The chemical problem here is to cover a surface that mixes exposed aromatic and aliphatic side chains with acidic, basic and small polar ones. Burying the greasy parts releases water, while burying the polar parts can cost hydrogen bonds. The target is the ribosomal silencing factor RsfS from Chloroflexota, and the binder is an antibody Fv. All structures, and all verdicts on whether a replacement helps binding, come from computation rather than measurement.

Target sequence: MLEHINNTTNNSASDAARLTLDVASEKNATDIILMDMRSVCSFTDYFVVATAESRRQMQALVDDIDDTLRKLGTKPNHIEGTTEGGWILLDYVDFIVHVFSPEERDNYQIERYWRNAPVIFKIQ

Starting binder: VH: QVQLQQPGAELVKPGTSMKLSCKASGYTSTDALMHWVKQRPGQGLEWIGMISPEYGFTKYNENFKSKATLTVDKSSSTAYMQFSSLTSEDSAVYYCVRTQHYGSSGGGYKDYWGQGTTLTVSS VL: DIVLTQSPASLAVSLGQRATISCRASESVAFFGITVLHWYQQKPGQPPKLLIFRVSNLQSGIPVRFSGSGSRTDFTLTINPVEADDVATYYCHQFNGDTGTFGSGTKLEIK

Here is the predicted structure of the unmutated complex.
């Protein structure tokens, strides 16, 4: 854990985003982070970013996130990407989930692009 | 309700520097971005830059990097744009804009515009 | 920087008819899968007013006769039916977290 920010707001988007981190951790995703986007953009509150080591793991993780959140009444606005492309995005409007292959995680450098966004939680 | 208060008009001489203010009232959360927008008479909108009130970092339109400096005073909820050396090309209406995503069911995007300051740079 | 080019620069539409305004981006405005293209209405002497955010999401309080569509680089604002209150200039806008851009503007008139 390299950085932790105390300014955490309890709301339904924050709770759903944190649950998504737990699901990713339970499914053995790596480099799992929660980014606070509220002070760096105006289109969402949070990014959840995780790395899945294989296409099967990526698909299983996306399915489990979708299933878990739907059981709690949270439906995605849409889902984009493919396991073949190494990047799947689940758009819940108030938070965005990014699941990357290791290769595409390194290609997109999402943390560097959004380097001014505070990291709330980090799970290796 | 968030409201952004800007002076209505400013008249200044070329070659001077000045600072335009934008005071937020109502809800004063620091979870927003503050932008500045220029509009010359009869012309379109130009994005000048933004500042994060919470963290103080800024982003600028390249065309305005040497012209404008954005700052925030968090204690007074006031954003400022300072001009370096004014010319007649700086005569315009300047808007401050607060943008925010509402983290609620269904989601939302809100922006709040000041009424604008009409800046006239004249000899 | 991303350039937003609107067409037409102006148009005249009869009351009750459809108006269609196009916005083309010089490169994709889908940043990490999120398309950050918004539409604004501006009447003389007033600040711009947000109509549509993130391509197609209608802002609270905006009539359903306004709609947005598009993807990647090509976007459309549709007003159907056009009413007298719609006389204004319309702008597309994006802010990708790094730079912001407004479109060139489209002036709508009633003929």
């Amino acid at each position: 854990m390299l950085e932790h920010i105390n300014n955490t707001t309890n709301n339904s988007a924050s709770d759903a985003a944190r649950l998504t981190l737990d699901v990713a951790s339970e499914k053995n995703a790596t480099d799992i982070i929660l980014m606070d986007m509220r002070s760096v953009c105006s289109f969402t509150d949070y990014f959840v970013v995780a790395t899945a080591e294989s296409r099967r793991q990526m698909q299983a993780l996306v399915d489990d996130i979708d299933d878990t959140l739907r059981k709690l009444g949270t439906k995605p606005n849409h889902i984009e990407g493919t396991t073949e492309g190494g990047w799947i995005l689940l758009d819940y409007v108030d938070f965005i989930v990014h699941v990357f292959s290791p290769e595409e995680r390194d290609n997109y450098q999402i943390e560097r692009y959004w380097r001014n966004a505070p990291v709330i939680f980090k799970i290796q | 309700q968030v409201q952004l208060q800007q002076p209505g008009a400013e008249l200044v001489k070329p070659g001077t520097s000045m600072k335009l203010s934008c005071k937020a009232s109502g809800y004063t959360s620091t979870d927003a971005l503050m932008h500045w927008v220029k509009q010359r008479p009869g012309q379109g909108l130009e994005w000048i830059g933004m500042i994060s009130p919470e963290y103080g970092f800024t982003k600028y339109n390249e065309n305005f990097k040497s012209k404008a400096t954005l700052t925030v005073d968090k204690s007074s909820s006031t954003a400022y744009m300072q001009f370096s050396s004014l010319t007649s090309e700086d005569s315009a209406v300047y808007y401050c804009v607060r943008t925010q995503h509402y983290g609620s069911s269904g989601g939302g995007y809100k922006d709040y515009w000041g009424q604008g300051t009409t800046l006239t740079v004249s000899s | 920087d991303i350039v937003l080019t609107q067409s037409p620069a102006s148009l005249a539409v009869s009351l009750g008819q459809r108006a269609t305004i196009s916005c083309r981006a010089s490169e994709s405005v889908a940043f990490f899968g999120i398309t950050v293209l918004h539409w604004y209405q501006q009447k003389p002497g007033q600040p711009p007013k947000l109509l549509i955010f993130r391509v197609s999401n209608l802002q609270s309080g905006i009539p359903v006769r306004f709609s947005g569509s598009g993807s990647r680089t090509d976007f459309t604002l549709t007003i159907n039916p056009v009413e007298a209150d719609d006389v204004a200039t319309y702008y597309c806008h994006q802010f990708n977290g790094d730079t912001g851009t407004f479109g060139s503007g489209t002036k709508l008139e009633i003929k």

Numbering runs sequentially along each chain, not by an antibody scheme.

## Candidate 1: CDR-H3

The heavy-chain Ser105→Asp variant is predicted to bind on par with the running best, for now the starting design. The serine only grazes target Asp94, and the aspartate makes no lasting contact, so little seems at stake. Serine stays.

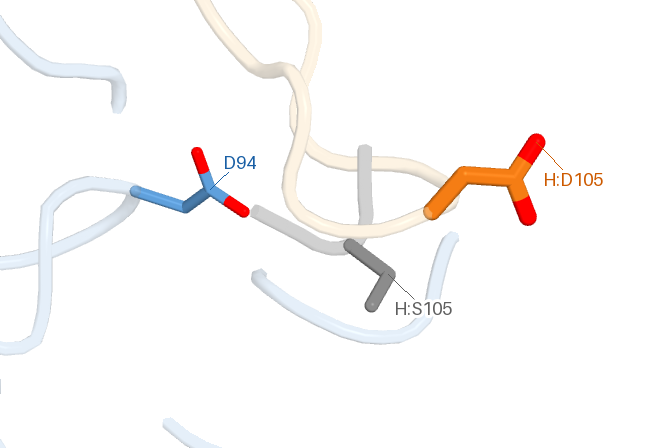
Heavy-chain Ser105→Asp near target Asp94, with the old side chain gray, the new one orange and the target blue. Each close-up shows one of several predicted models, with close polar atoms joined by dashes; the text goes by what most predictions agree on, which may be fewer bonds.

## Candidate 2: CDR-H1 and CDR-L1

After heavy-chain Leu33→Phe + light-chain Gly33→Ala, the binder is expected to hold the target more loosely than the running best does. The phenylalanine keeps leucine's contacts with target Ser39, Val40 and Cys41 and adds Ser42. The alanine rests against target Glu80 and Trp87, which glycine only brushed. However, neighbouring light-chain Phe32 loses target Tyr108. The added bulk may disturb the fit, though either replacement could be responsible. Both are dropped.

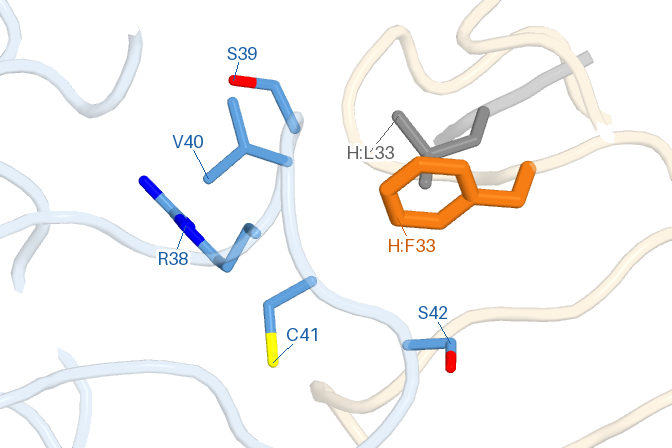
Heavy-chain Leu33→Phe beside the target stretch from Arg38 to Ser42.

## Candidate 3: CDR-H2 and CDR-H3

Adding heavy-chain Lys59→Ile + Gly107→Trp should make binding weaker. The isoleucine removes a positive charge from beside target Arg115 but finds no steady contact. Neither does the tryptophan, where glycine just reached target Val93. The contacts don't explain the loss, although two hydrophobic side chains without partners may be a liability. Neither is kept.

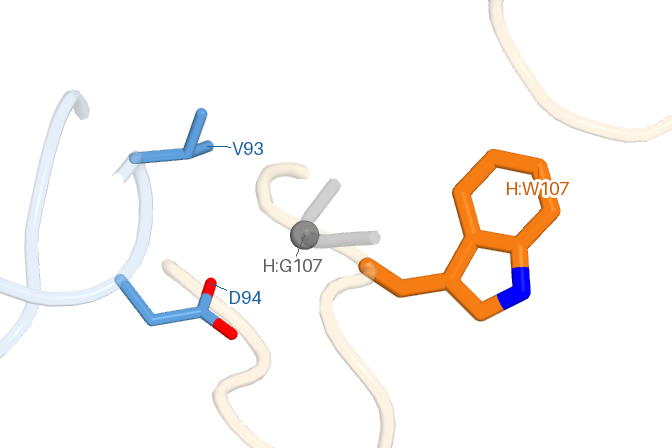
Heavy-chain Gly107→Trp with target Val93 and Asp94.

## Candidate 4: CDR-H3

With heavy-chain Gly106→Asn, the modelled association seems to hold. Neither residue touches the target consistently, which fits a position outside the interface. Glycine remains.

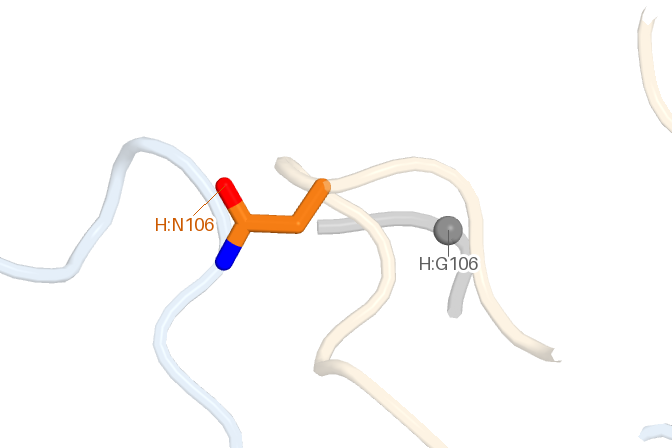
Heavy-chain Gly106→Asn, with the old binder laid onto the new pose and no target residue close enough to draw.

## Candidate 5: CDR-H1 and CDR-L3

After heavy-chain Asp31→Tyr + light-chain Asp98→Leu, the predicted affinity is higher. The tyrosine gives up a salt bridge to target Arg38 but still lies against it, and aromatic rings pair well with arginine's flat guanidinium group. The leucine reaches target Tyr113, whereas the aspartate had no regular partner. Nonpolar contact plausibly outweighs the lost ion pair, but the credit can't be divided. Both enter the running best.

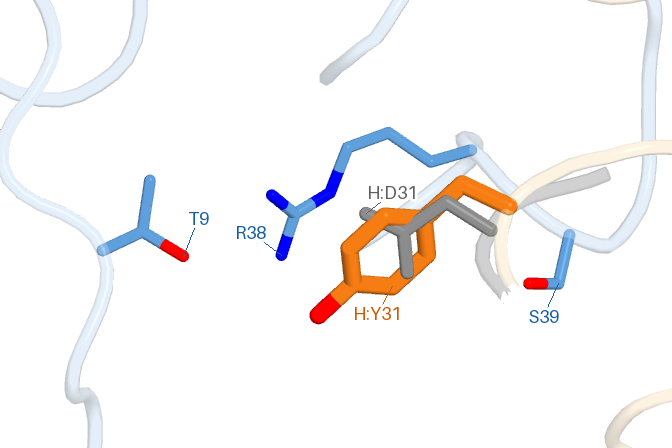
Heavy-chain Asp31→Tyr with target Thr9, Arg38 and Ser39.

## Candidate 6: CDR-H2

If heavy-chain Tyr55→Leu were made, binding would probably be greatly improved. Both side chains touch target Ser39 and Pro118. Elsewhere, light-chain Asn96 regains a backbone hydrogen bond to target Tyr113. Backbone hydrogen bonds from heavy-chain Thr30 to target Ser39 and heavy-chain Ser104 to target Asp94 disappear, as does the contact between light-chain Phe31 and target Trp114.

These shifts don't account for so large a gain. My inference is that a smaller aliphatic side chain fits against the proline better than a ring. Leucine is carried forward.

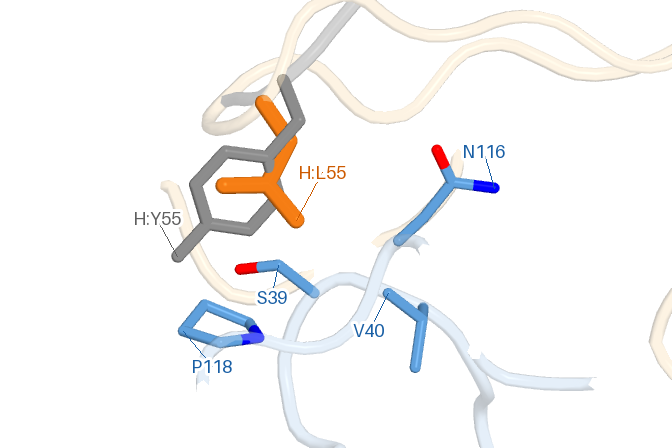
Heavy-chain Tyr55→Leu with target Ser39, Val40, Asn116 and Pro118.

## Candidate 7: CDR-H2

For the heavy-chain Glu54→Trp + Leu55→Phe variant, computed binding is much weaker than that of the running best. The tryptophan loses glutamate's contact with target Ser39, and the phenylalanine keeps Ser39 but loses Pro118. A few contacts form elsewhere, while backbone hydrogen bonds to target Ser42 and Tyr113 go. This fits a ring being unwelcome at heavy-chain 55, though the tryptophan may share the blame. The pair is discarded.

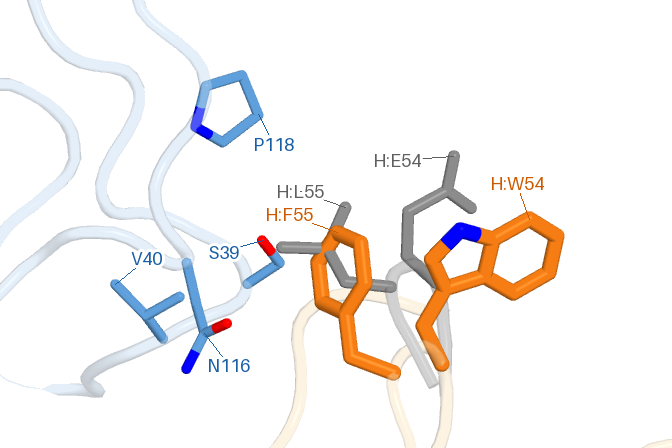
Heavy-chain Glu54→Trp + Leu55→Phe with target Ser39, Val40, Asn116 and Pro118.

## Candidate 8: CDR-H3 and CDR-L1

After heavy-chain His101→Phe + light-chain Phe31→Ala, the binder is predicted to grip more tightly than the running best does. Histidine hydrogen-bonds to target Asp94 and the Phe43 backbone. Phenylalanine can do neither, but extends the packing from target Ser42, Phe43, Thr44 and Val93 to include Asp45 and Asp94. Heavy-chain Ser104 now bonds to that Asp94 through both backbone and side chain, although other hydrogen bonds to target Ser42 and Phe43 are lost.

The alanine settles against target Tyr113, which the larger ring hardly reached. Closer packing at either site could explain the gain, and both replacements are kept.

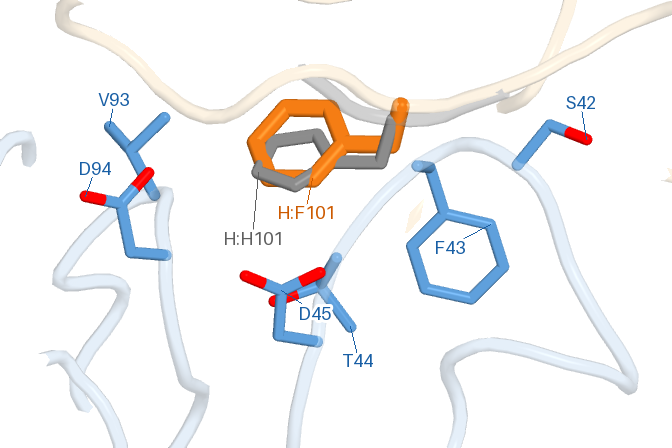
Heavy-chain His101→Phe among target Ser42 to Asp45, Val93 and Asp94.

## Candidate 9: CDR-L1

Adding light-chain Phe32→Tyr should make binding no different. Either ring sits among target Trp87, Tyr108, Ile110, Tyr113 and Trp114. The hydroxyl adds a hydrogen bond to the backbone of target Tyr108, and light-chain Ala31 picks up target Phe43 and Trp114. The new bond may merely repay the cost of stripping water from the hydroxyl. Phenylalanine stays.

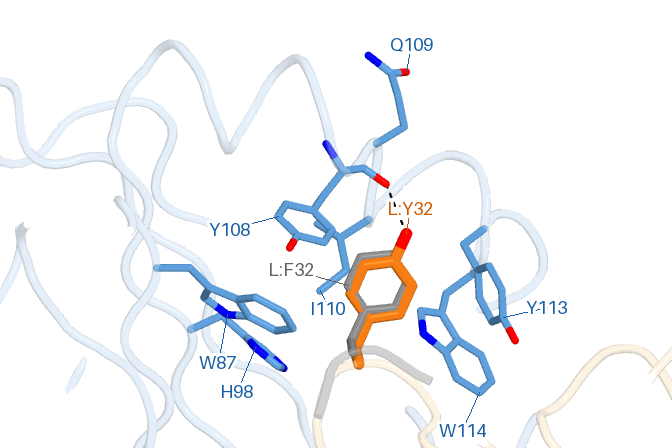
Light-chain Phe32→Tyr with target residues including Trp87, Tyr108, Ile110, Tyr113 and Trp114.

## Candidate 10: CDR-H3

With heavy-chain Ser104→Gly, the association seems unchanged in the model. Glycine loses the packing against target Val93 and the side-chain hydrogen bond to target Asp94, but preserves the backbone bond to Asp94. The serine side chain therefore looks dispensable, though the running best retains it.

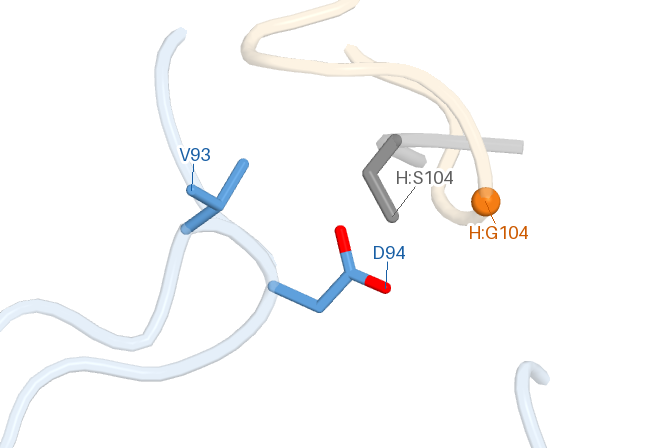
Heavy-chain Ser104→Gly with target Val93 and Asp94.

## Candidate 11: CDR-L1 and CDR-L3

After light-chain Val36→Tyr + Asn96→His, the predicted affinity is far lower. Beforehand, the valine touches target Phe43 and the asparagine makes a backbone hydrogen bond to target Tyr113. The variant can't be placed reliably on the target, so its contacts are unknown. Crowding by the larger side chains is only a guess. Neither is kept.

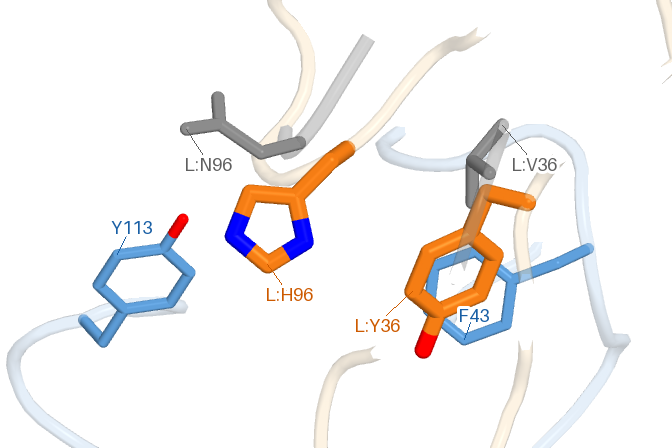
Light-chain Val36→Tyr + Asn96→His with target Phe43 and Tyr113.

## Candidate 12: CDR-H2 and CDR-H3

If heavy-chain Phe57→Leu + Phe101→Tyr were made, binding would probably be compromised. The leucine keeps target Asn116 but no longer reaches Val40. The tyrosine gains a hydrogen bond to target Asp94 and loses Val93. Each gives up a nonpolar contact, which the new bond apparently fails to offset. Their separate effects are unknown, and both phenylalanines stay.

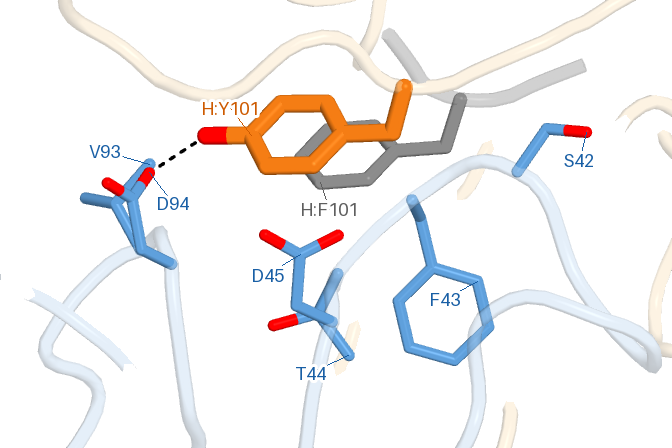
Heavy-chain Phe101→Tyr among target Ser42 to Asp45, Val93 and Asp94.

## Candidate 13: CDR-H2

The heavy-chain Ser52→His variant is computed to bind much more weakly than the running best. Serine hydrogen-bonds to the backbone of target Ser39, whereas histidine only leans on that residue. Heavy-chain Glu54 and Leu55 also lose target Ser39, and heavy-chain Leu33 loses target Val40, despite some gains elsewhere. The ring probably pushes the target loop away from its other partners, so serine is retained.

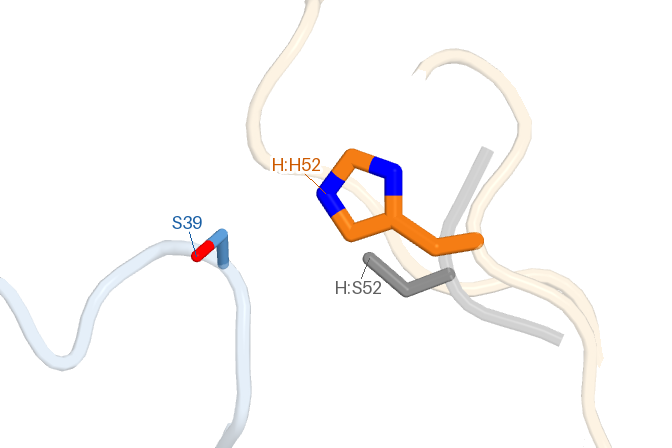
Heavy-chain Ser52→His beside target Ser39.

## Candidate 14: CDR-H1

After heavy-chain Leu33→Ser, the binder is expected to hold on more loosely than the running best does. Leucine covers target Val40 and Cys41, while serine only skims target Ser39, which heavy-chain Glu54 also stops touching. A short polar side chain presumably leaves that nonpolar patch uncovered. Leucine stays.

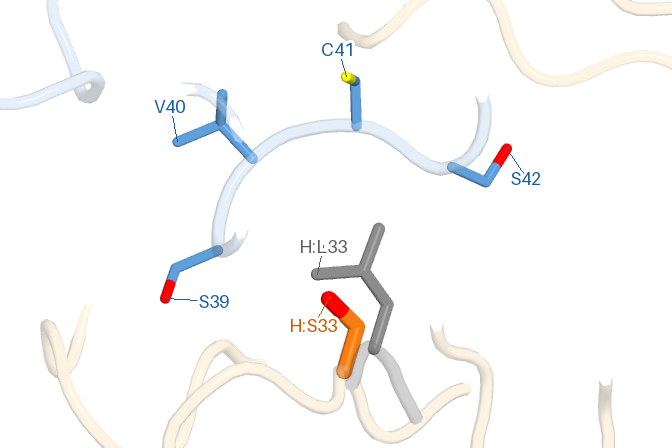
Heavy-chain Leu33→Ser beside the target stretch from Ser39 to Ser42.

## The resulting design

The best design overall is candidate 8, carrying heavy-chain Asp31→Tyr + Tyr55→Leu + His101→Phe and light-chain Phe31→Ala + Asp98→Leu. It is predicted to bind far better than the start, with a confidently modelled interface.

Final binder: VH: QVQLQQPGAELVKPGTSMKLSCKASGYTSTYALMHWVKQRPGQGLEWIGMISPELGFTKYNENFKSKATLTVDKSSSTAYMQFSSLTSEDSAVYYCVRTQFYGSSGGGYKDYWGQGTTLTVSS VL: DIVLTQSPASLAVSLGQRATISCRASESVAAFGITVLHWYQQKPGQPPKLLIFRVSNLQSGIPVRFSGSGSRTDFTLTINPVEADDVATYYCHQFNGLTGTFGSGTKLEIK

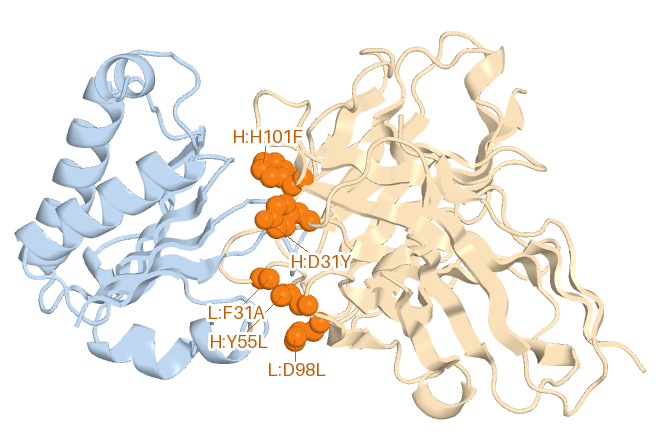
The whole final complex, with the target pale blue, the binder pale orange and side chains that differ from the start as orange spheres.

## What this target wants

Around the target loop from Arg38 to Asp45, the predictions favor closely fitted side chains. The clearest evidence comes from single replacements in the heavy chain: a small hydrogen-bonding serine at 52, leucine at 55 against target Pro118, and leucine at 33 over target Val40 and Cys41. Heavy-chain Tyr31, Phe57 and Phe101 are also favored, though tested only in pairs.

On the light chain, the models favor an aromatic ring at 32, either phenylalanine or tyrosine, in the target's hydrophobic cluster around Trp87 and Trp114. On paired evidence, they also favor nonpolar Ala31 and Leu98 against target Tyr113. Light-chain Ile34 and Val36 cover target Phe43, and light-chain Arg54 pairs with target Asp91, but none was tested alone.

The predictions argue against rings at heavy-chain 52 and 55, a short polar residue at heavy-chain 33, and enlarging light-chain 36 and 96 together. They show little to gain from the replacements tried at heavy-chain 104 to 106, and suggest never trading good packing away for an extra hydrogen bond.